# Side-chain replacements in a nanobody against a bacterial adenylyltransferase

The target, a probable bacterial nicotinate-nucleotide adenylyltransferase, has this sequence: MDNKKKERAGLFGGTFDPVHLGHLRAAEEIREQLSLDMVYFIPAAIPPHKNTTHTTPSGQRLDMLRLAVAENPRFDICDYELGKSTLSYTVETLRHLNELNPDSDYYFIVGNELFGEIETWKEYRGLFRLANFAVITRPGYSDANEAKLPLALENDFSYYKEKDDVRFYIDKNSKLIAFSKIRGLEISSTEIRRYVKSGRSIKYLVPASVEEYILSNNIYKTEEYL

The starting nanobody has this sequence: QVQLQESGGGLVQPGGSLTLSCAASGYTSSIVVDGWFRQAPGKENEGVAAIDVEDGSTTYADSVKGRFTISRDNAKDTVYLRMNSLKPEDTAIYYCASEVEIFGGLDTEWYWGQGTQVTVSS

Predicted structure:
């Protein structure tokens, strides 16, 4: 008897330049809060460097991401956006993933500040036929923009329930918007890049394997934006 | 999201000067870096110059050092690229791009303009 269980999967998009413990903690907290089976990290494409004698920034970001997720069997990578010749819209990525894995139940992970602008996203109403949404809020970071259902969605979603630190809204197709309050860690990719440039330690801000990769490849030492 | 619009491109003779500008609109308070990139015919996109919004530090590609200057008007959310001593090799489509904080600063995302053509020929 074929008893395939529908995979419940988080989709965590970002630049990951570099990936760090803040990303990993946020992903793990969301995975637990929403009882997800997996979280897939989706590194964004960025323009290639001119210099063909160096590894591309996408290749280095992907290497670091692989090192970071290697010790968690519930984390994996979706490199779809890196394989494209153009930058990706979220609707295109979600459409692709649903075609590839039609039995998966996706939770697209997004920051509260960007979710507030959801109506500016390409085909934004169609996004909710493709995935649930997990909207991250952190204490002290969303006070000015209190986490709430955007006006553009108020006729499509209604309050469903609240459990622990998650407030759920639901639509007529049983798709969810989960406002997930997480603790997380106060770490940023920008700060890590600045620390490396200035010779400051990044130990315990990234996994040890990522730290070793950064140092051994002299990443972020000079002209990190070019 | 952030929207970027380049302007100031055009045709210029070798040795001439040109200033590009890029106006940002939308969620601009979270911009941490502005940069200029270019793509010459038949070549890959390359970084030209970048400026850190917080401390004003700048970075330049070796091929443009001493000739190009990036600057930013924080009040207008506008970044400039002043290009002096232009060479035929500088012919390209120039794109501005902004690195913007997401997830409350946990990560960043890059936004791009549509590009402006610079042609250096006699």
């Amino acid at each position: 008897m074929d008893n395939k269980k529908k995979e419940r999967a988080g989709l965590f998009g970002g630049t990951f330049d570099p990936v760090h413990l803040g990303h990993l903690r946020a992903a793990e907290e969301i995975r637990e809060q929403l009882s997800l089976d997996m979280v897939y990290f989706i590194p964004a494409a960025i323009p290639p460097h001119k210099n063909t004698t160096h590894t591309t920034p996408s290749g280095q970001r992907l290497d670091m991401l692989r090192l970071a997720v290697a010790e968690n069997p519930r984390f994996d990578i979706c490199d779809y956006e890196l394989g494209k010749s153009t930058l990706s819209y979220t609707v295109e990525t979600l459409r692709h993933l649903n075609e590839l894995n039609p039995d998966s139940d996706y939770y697209f992970i997004v920051g509260n500040e960007l979710f507030g602008e959801i109506e500016t996203w390409k085909e934004y109403r169609g996004l909710f036929r493709l995935a649930n949404f997990a909207v991250i809020t952190r204490p002290g970071y969303s006070d000015a923009n209190e986490a709430k259902l955007p006006l553009a969605l108020e006729n499509d979603f209604s309050y469903y329930k609240e459990k622990d630190d998650v407030r759920f809204y639901i639509d007529k197709n049983s798709k969810l918007i989960a406002f997930s309050k997480i603790r997380g860690l106060e770490i940023s990719s920008t700060e890590i890049r600045r620390y490396v440039k200035s010779g400051r330690s990044i130990k315990y801000l990234v996994p040890a394997s990522v730290e070793e990769y950064i140092l051994s490849n002299n990443i972020y030492k000079t002209e990190e934006y070019l | 999201q952030v929207q970027l619009q380049e302007s100031g491109g055009g045709l210029v003779q070798p040795g001439g000067s040109l200033t590009l500008s890029c106006a940002a609109s939308g969620y601009t308070s979270s911009i941490v870096v502005d940069g200029w990139f270019r793509q010459a015919p038949g070549k890959e996109n390359e970084g030209v110059a970048a400026i850190d919004v917080e401390d004003g530090s700048t970075t330049y590609a070796d091929s443009v050092k001493g000739r190009f200057t990036i600057s930013r008007d924080n009040a207008k959310d506008t970044v400039y690229l002043r290009m002096n001593s232009l060479k035929p090799e500088d012919t390209a489509i120039y794109y501005c791009a902004s690195e913007v904080e997401i997830f409350g600063g946990l990560d960043t995302e890059w936004y791009w303009g549509q590009g402006t053509q610079v042609t250096v020929s006699s």

Numbering is sequential along each chain, rather than by an antibody scheme. All complexes described here are models, and every binding outcome is a prediction drawn from them.

The nanobody's third complementarity-determining region (CDR3) lies in a site formed by the target's Phe12–His23 segment, its Ile109–Leu114 segment, Ile136 and Arg138. CDR2 faces the target helix bearing Arg193, Arg194 and Lys197, while framework residues meet the target loop around Pro47. Each variant is compared with its parent, the best design up to that point.

## 1. S57T/G105R/L106M

In the starting nanobody, CDR2 Ser57 grazes target Lys197, and CDR3 Gly105 brushes target Ile187–Ser189. Leu106 rests on the target's His20, Gly22 and His23. The variant is predicted to bind more tightly and becomes the parent.

Thr57 packs against target Glu223. Arg105 forms salt bridges with target Glu186 and Glu191, and its backbone hydrogen-bonds to Ser188. Met106 reaches target Ala26 and adds a backbone hydrogen bond to Ser189, although binder Gly104 loses its bond to target Arg138. Charge pairing and a flexible hydrophobic side chain plausibly help, but their contributions cannot be separated.

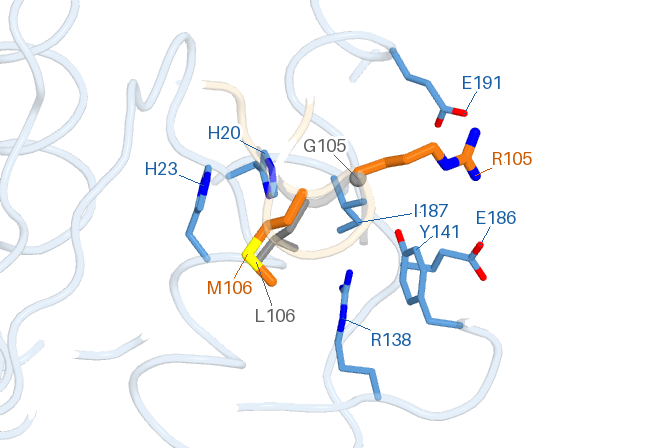
L106M and G105R near target His20, His23, Glu186 and Glu191, with old side chains in gray, new ones in orange and target residues in blue. Throughout, dashed lines are the polar contacts of just the one model drawn; some don't hold up in repeat predictions, and the text doesn't count them.

## 2. D107W

Asp107 in CDR3 hydrogen-bonds to target His23 and to the backbone of Thr15 and Phe16. Tryptophan here is predicted to diminish binding sharply, and the parent is kept.

No reliable binding mode emerges. A bulky indole probably cannot substitute for a compact carboxylate accepting hydrogen bonds from the target's backbone.

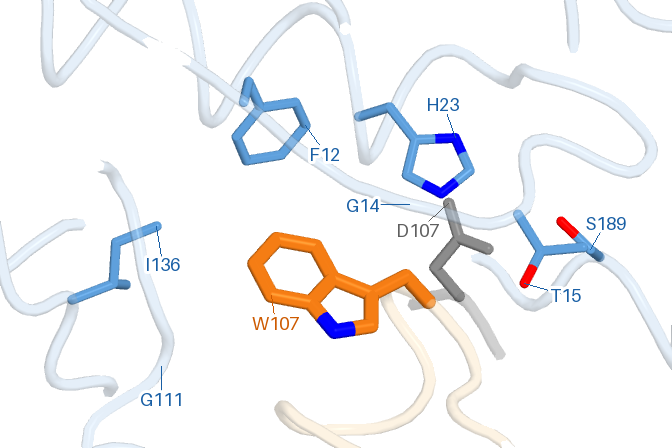
D107W beside target Gly14, Thr15 and His23.

## 3. Y27I/F103M/T108I

CDR1 Tyr27 only skims target Glu113. In CDR3, Phe103 nestles among target Phe12, Ile109, Val110, Gly111 and Ile136, and the backbone of Thr108 bonds to target Thr15. The combination is predicted to bind far more weakly and is set aside.

Ile27 remains peripheral, and Ile108 keeps the backbone bond while packing on Thr15. Met103, however, retains only Phe12 and loses a backbone bond to target Arg138. Poorer filling of this hydrophobic pocket is the likeliest cause, though F103M is not tested alone.

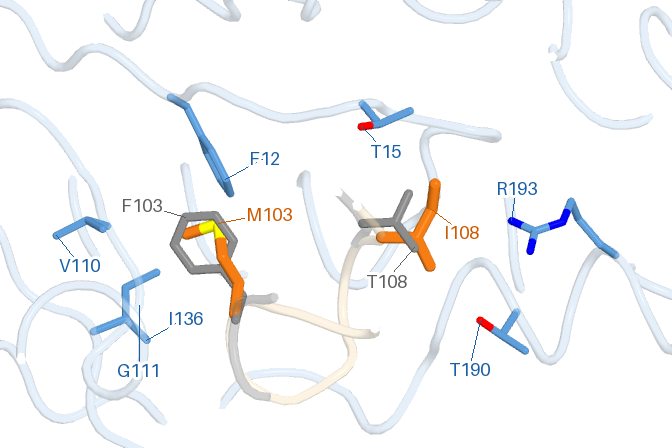
F103M and T108I with target Phe12, Thr15, Val110 and Ile136.

## 4. D52W

Asp52 of CDR2 forms a salt bridge with target Arg194. With tryptophan in its place, the nanobody is predicted to bind more weakly, so the parent stands.

Trp52 lies against target Thr190 and Arg194, but the binder shifts, separating its Trp110 from target Ile46 and breaking Phe103's bond to target Arg138. The added packing apparently does not repay the lost charge pair.

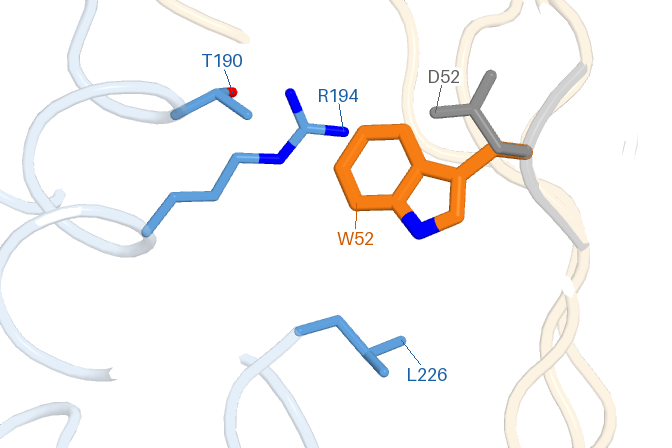
D52W near target Thr190 and Arg194, with the old binder laid onto the new pose.

## 5. D52M/D55W/G104D

Asp52 and Asp55 in CDR2 pair with target Arg194 and Lys197, respectively, while CDR3 Gly104 lightly touches target Glu113, Arg138 and Tyr141. These replacements are predicted to diminish binding greatly and are not retained.

The modeled complex is too uncertain for contacts to be read. Removing the acids that face the basic helix may be responsible, as may placing a carboxylate near target Glu113.

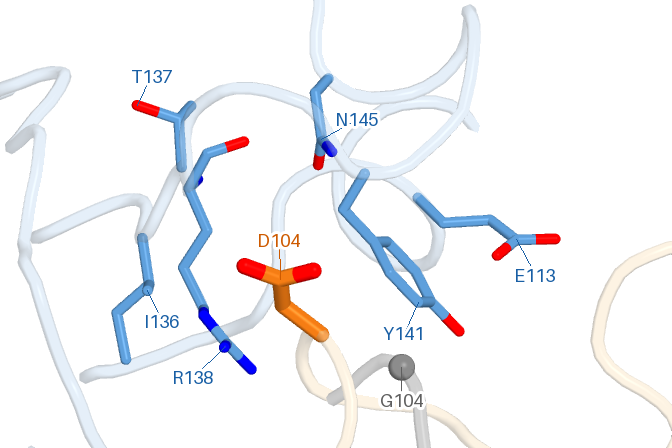
G104D among target Glu113, Arg138 and Tyr141.

## 6. Y27R/D107S/Y111R

Tyr27 and CDR3 Tyr111 make marginal contact with target Glu113 and Leu114, respectively, whereas Asp107 is held by target Gly14–Phe16 and His23. The variant is predicted to bind much more weakly, leaving the parent in place.

Arg27 finds no stable partner, and Arg111 stays marginal. Ser107 keeps the hydrogen bond to His23 but loses those to the target backbone. This suggests that being small and polar is insufficient at position 107, although the arginines may share the blame.

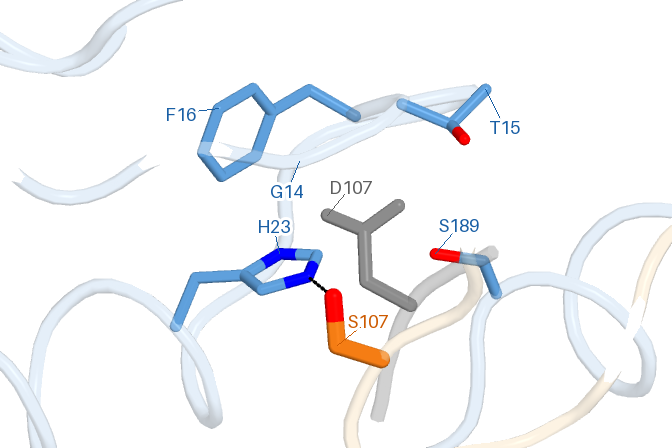
D107S beside target Thr15, Phe16 and His23.

## 7. E54R

Glu54 in CDR2 packs against target Arg194 and forms a salt bridge with it. Reversing the charge is predicted to diminish binding, and glutamate is kept.

Arg54 puts positive charge beside Arg194, and the pose moves, pulling binder Trp110 off target Ile46. Repulsion in place of attraction is the probable explanation.

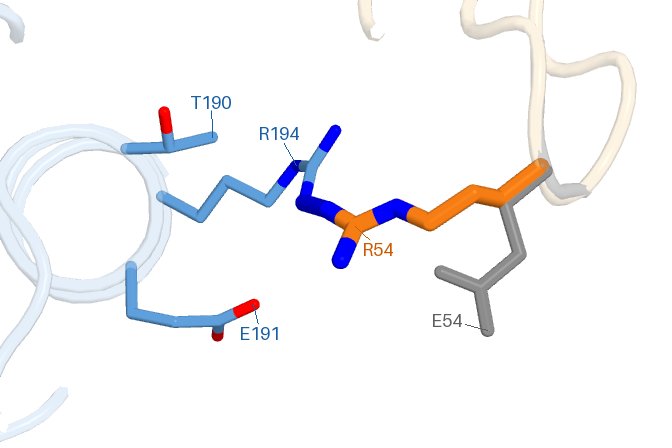
E54R near target Thr190, Glu191 and Arg194, with the old binder laid onto the new pose.

## 8. V32E

Val32 in CDR1 sits at the edge of target Thr190 and Arg194. The glutamate variant is predicted to bind far more weakly and is dropped.

Glu32 packs on Thr190 and hydrogen-bonds to it, without forming a salt bridge to Arg194. Meanwhile the nanobody shifts, and its Trp110 and Trp112 lose target Ile46 and Pro47. Accommodating the longer, charged side chain seems to cost more elsewhere than it gains locally.

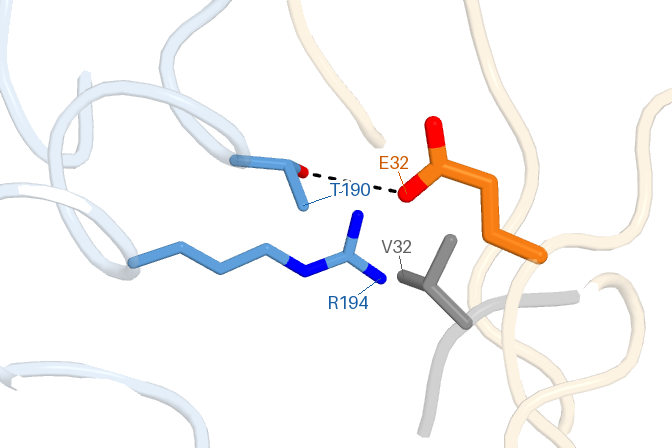
V32E next to target Thr190 and Arg194.

## 9. E109K

Glu109 in CDR3 has only glancing contact with target Thr15 and Leu114. Lysine is predicted to boost binding, and this variant becomes the parent.

Lys109 touches the same residues just as lightly, and binder Asp107 loses its packing on Thr15. The contacts do not explain the gain, though a longer-range electrostatic effect is conceivable.

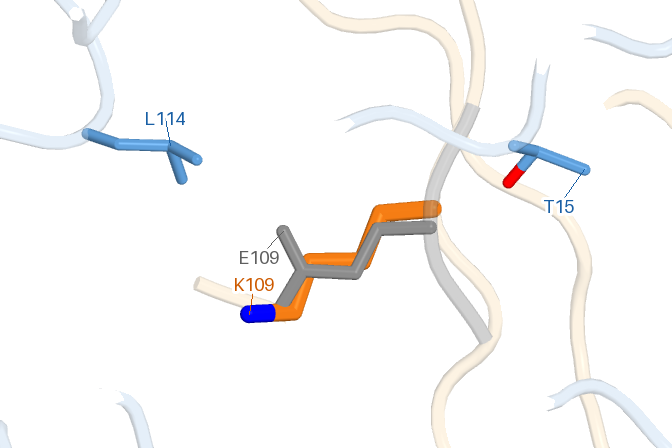
E109K near target Thr15 and Leu114.

## 10. S30R/V33E/G104S

In CDR1, Ser30 has no consistent target contact and Val33 rests on target His54. Gly104 lies loosely against target Glu113, Arg138 and Tyr141. Together the replacements are predicted to boost binding, and all are carried forward.

Neither Arg30 nor Glu33 engages the target steadily. Ser104 packs on Tyr141 and makes backbone hydrogen bonds with Glu113 and Arg138. In the shifted pose, binder Ala97 meets target Pro47, and binder Arg105 is no longer close to the like charge of target Arg194. Ser104 offers the most visible explanation, but the CDR1 replacements could act indirectly.

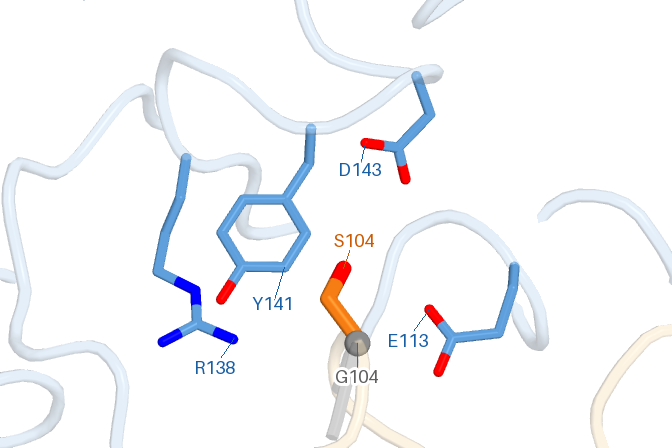
G104S among target Glu113, Arg138 and Tyr141.

## 11. S29G/E54D/G56D

CDR1 Ser29 grazes target Glu113, Glu54 pairs with target Arg194, and CDR2 Gly56 has no regular partner. The variant is predicted to bind about as tightly as the parent, which is retained.

Gly29 and Asp56 make no lasting target contact, while Asp54 preserves both the packing and the salt bridge with Arg194. Charge thus appears to matter more than length at position 54.

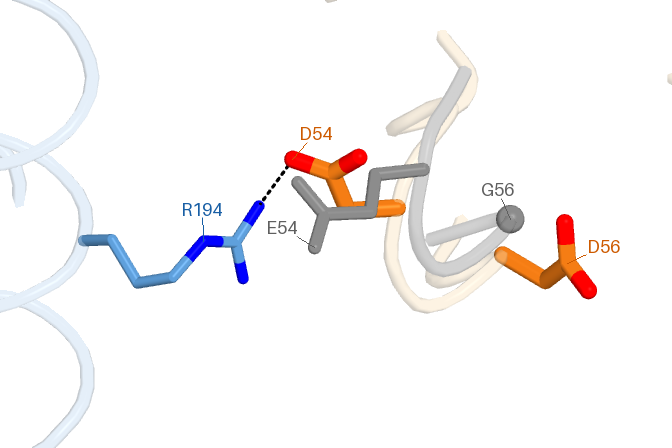
E54D and G56D with target Arg194.

## 12. E54T/E99W/I102V

Glu54 pairs with target Arg194. In CDR3, Glu99 pairs with target Arg193 despite lying near the acidic Asp17, and Ile102 packs on target Leu114. This set is predicted to diminish binding severely and is discarded.

Thr54 loses steady contact, Trp99 merely packs against Arg193, and Val102 still meets Leu114. The pose changes, taking framework Phe37 off target Pro47 and Pro48. Loss of the salt bridges to the basic helix is the most plausible cause.

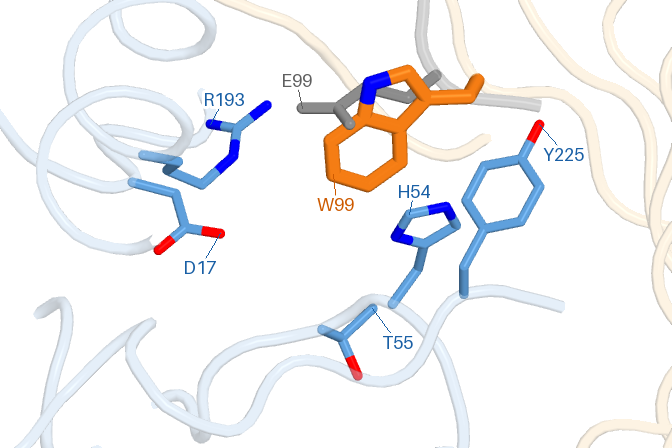
E99W near target Asp17, His54 and Arg193.

## 13. D107F

In the current parent, Asp107 still hydrogen-bonds to target Thr15, Phe16 and His23. The phenylalanine variant is predicted to bind much more weakly, so aspartate stays.

Phe107 packs on target Phe12 but makes none of those bonds, and the displaced binder loses contacts with target Pro47 and Pro48. Considered alongside tryptophan and serine, this points to a specific need for the carboxylate.

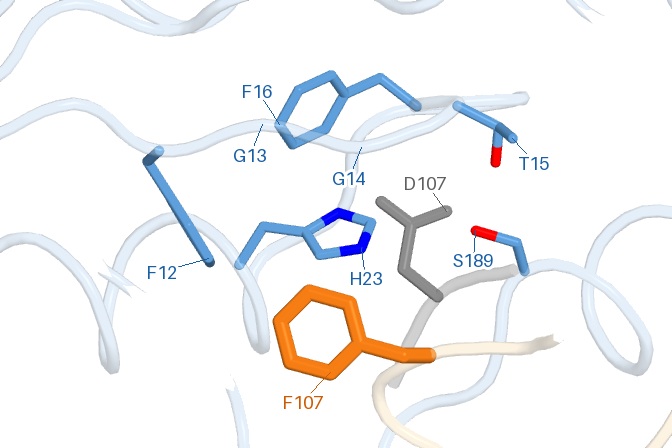
D107F among target Phe12, Thr15, Phe16 and His23.

## 14. I102V

Ile102 lies against target Leu114. Shortening it to valine leaves predicted binding essentially unchanged, and the parent is kept.

Val102 maintains the contact, so either branched hydrophobic residue seems adequate. The large loss in variant 12 therefore probably arises from E54T, E99W or both.

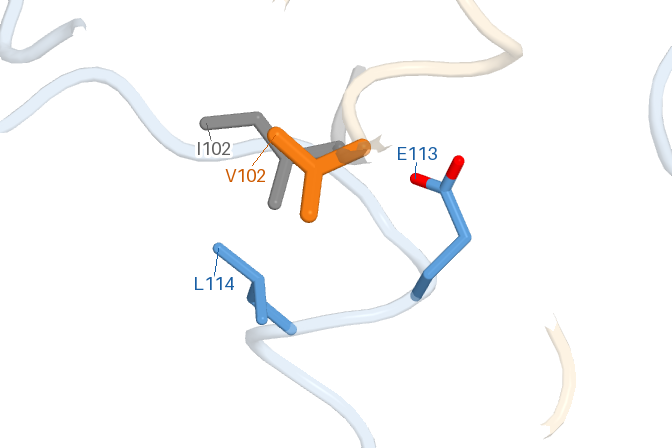
I102V beside target Glu113 and Leu114.

## 15. S29N/S104N/T108S

Ser29 skims target Glu113. Ser104 packs on target Tyr141 and makes backbone bonds with Glu113 and Arg138, and the backbone of Thr108 bonds to target Thr15. The variant is predicted to bind more weakly and is not adopted.

Asn29 has no stable contact, and Ser108 keeps its bond. Asn104 still touches Tyr141 but loses the backbone bonds, and binder Asp52 loses its salt bridge with target Arg194. Asparagine may fit position 104 less well than serine, though its effect is not isolated.

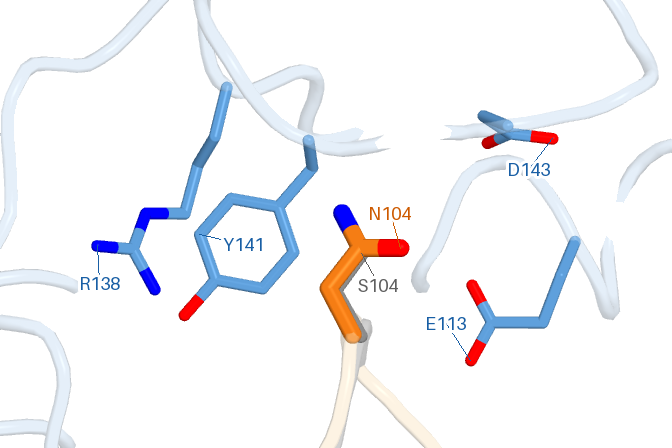
S104N among target Glu113, Arg138 and Tyr141.

## The resulting design and what the target favors

The best design is variant 10, carrying S30R/V33E/S57T/G104S/G105R/L106M/E109K: QVQLQESGGGLVQPGGSLTLSCAASGYTSRIVEDGWFRQAPGKENEGVAAIDVEDGTTTYADSVKGRFTISRDNAKDTVYLRMNSLKPEDTAIYYCASEVEIFSRMDTKWYWGQGTQVTVSS

It is predicted to bind far more tightly than the starting nanobody, and its interface is modeled with confidence.

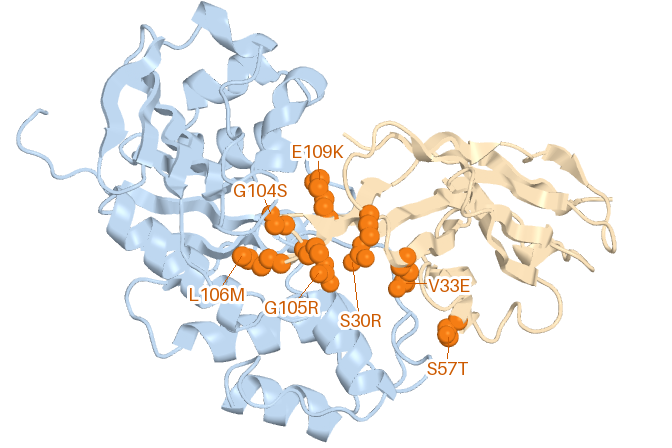
The whole final complex, with the target in pale blue, the binder in pale orange and side chains that differ from the start as orange spheres.

The predictions favor a CDR3 anchored by aspartate at 107, bonded to the target's backbone and His23, and probably by an aromatic ring at 103 in the pocket around target Phe12 and Ile136. Serine at 104, arginine at 105 facing target Glu191, and methionine at 106 against target His23 and Ala26 are favored too, although each arrived with other replacements. Position 102 accepts isoleucine or valine, and lysine is preferred to glutamate at 109.

Against the target's Arg193, Arg194 and Lys197, the models favor acidic binder residues, most clearly at 52 and 54 and probably at 55 and 99. They argue against replacing Asp107, trading these acids for bulky or basic side chains, or putting glutamate at 32. New local contacts are also best avoided when they pull the binder's Phe37, Trp110 or Trp112 away from the target's Ile46–Pro48 loop.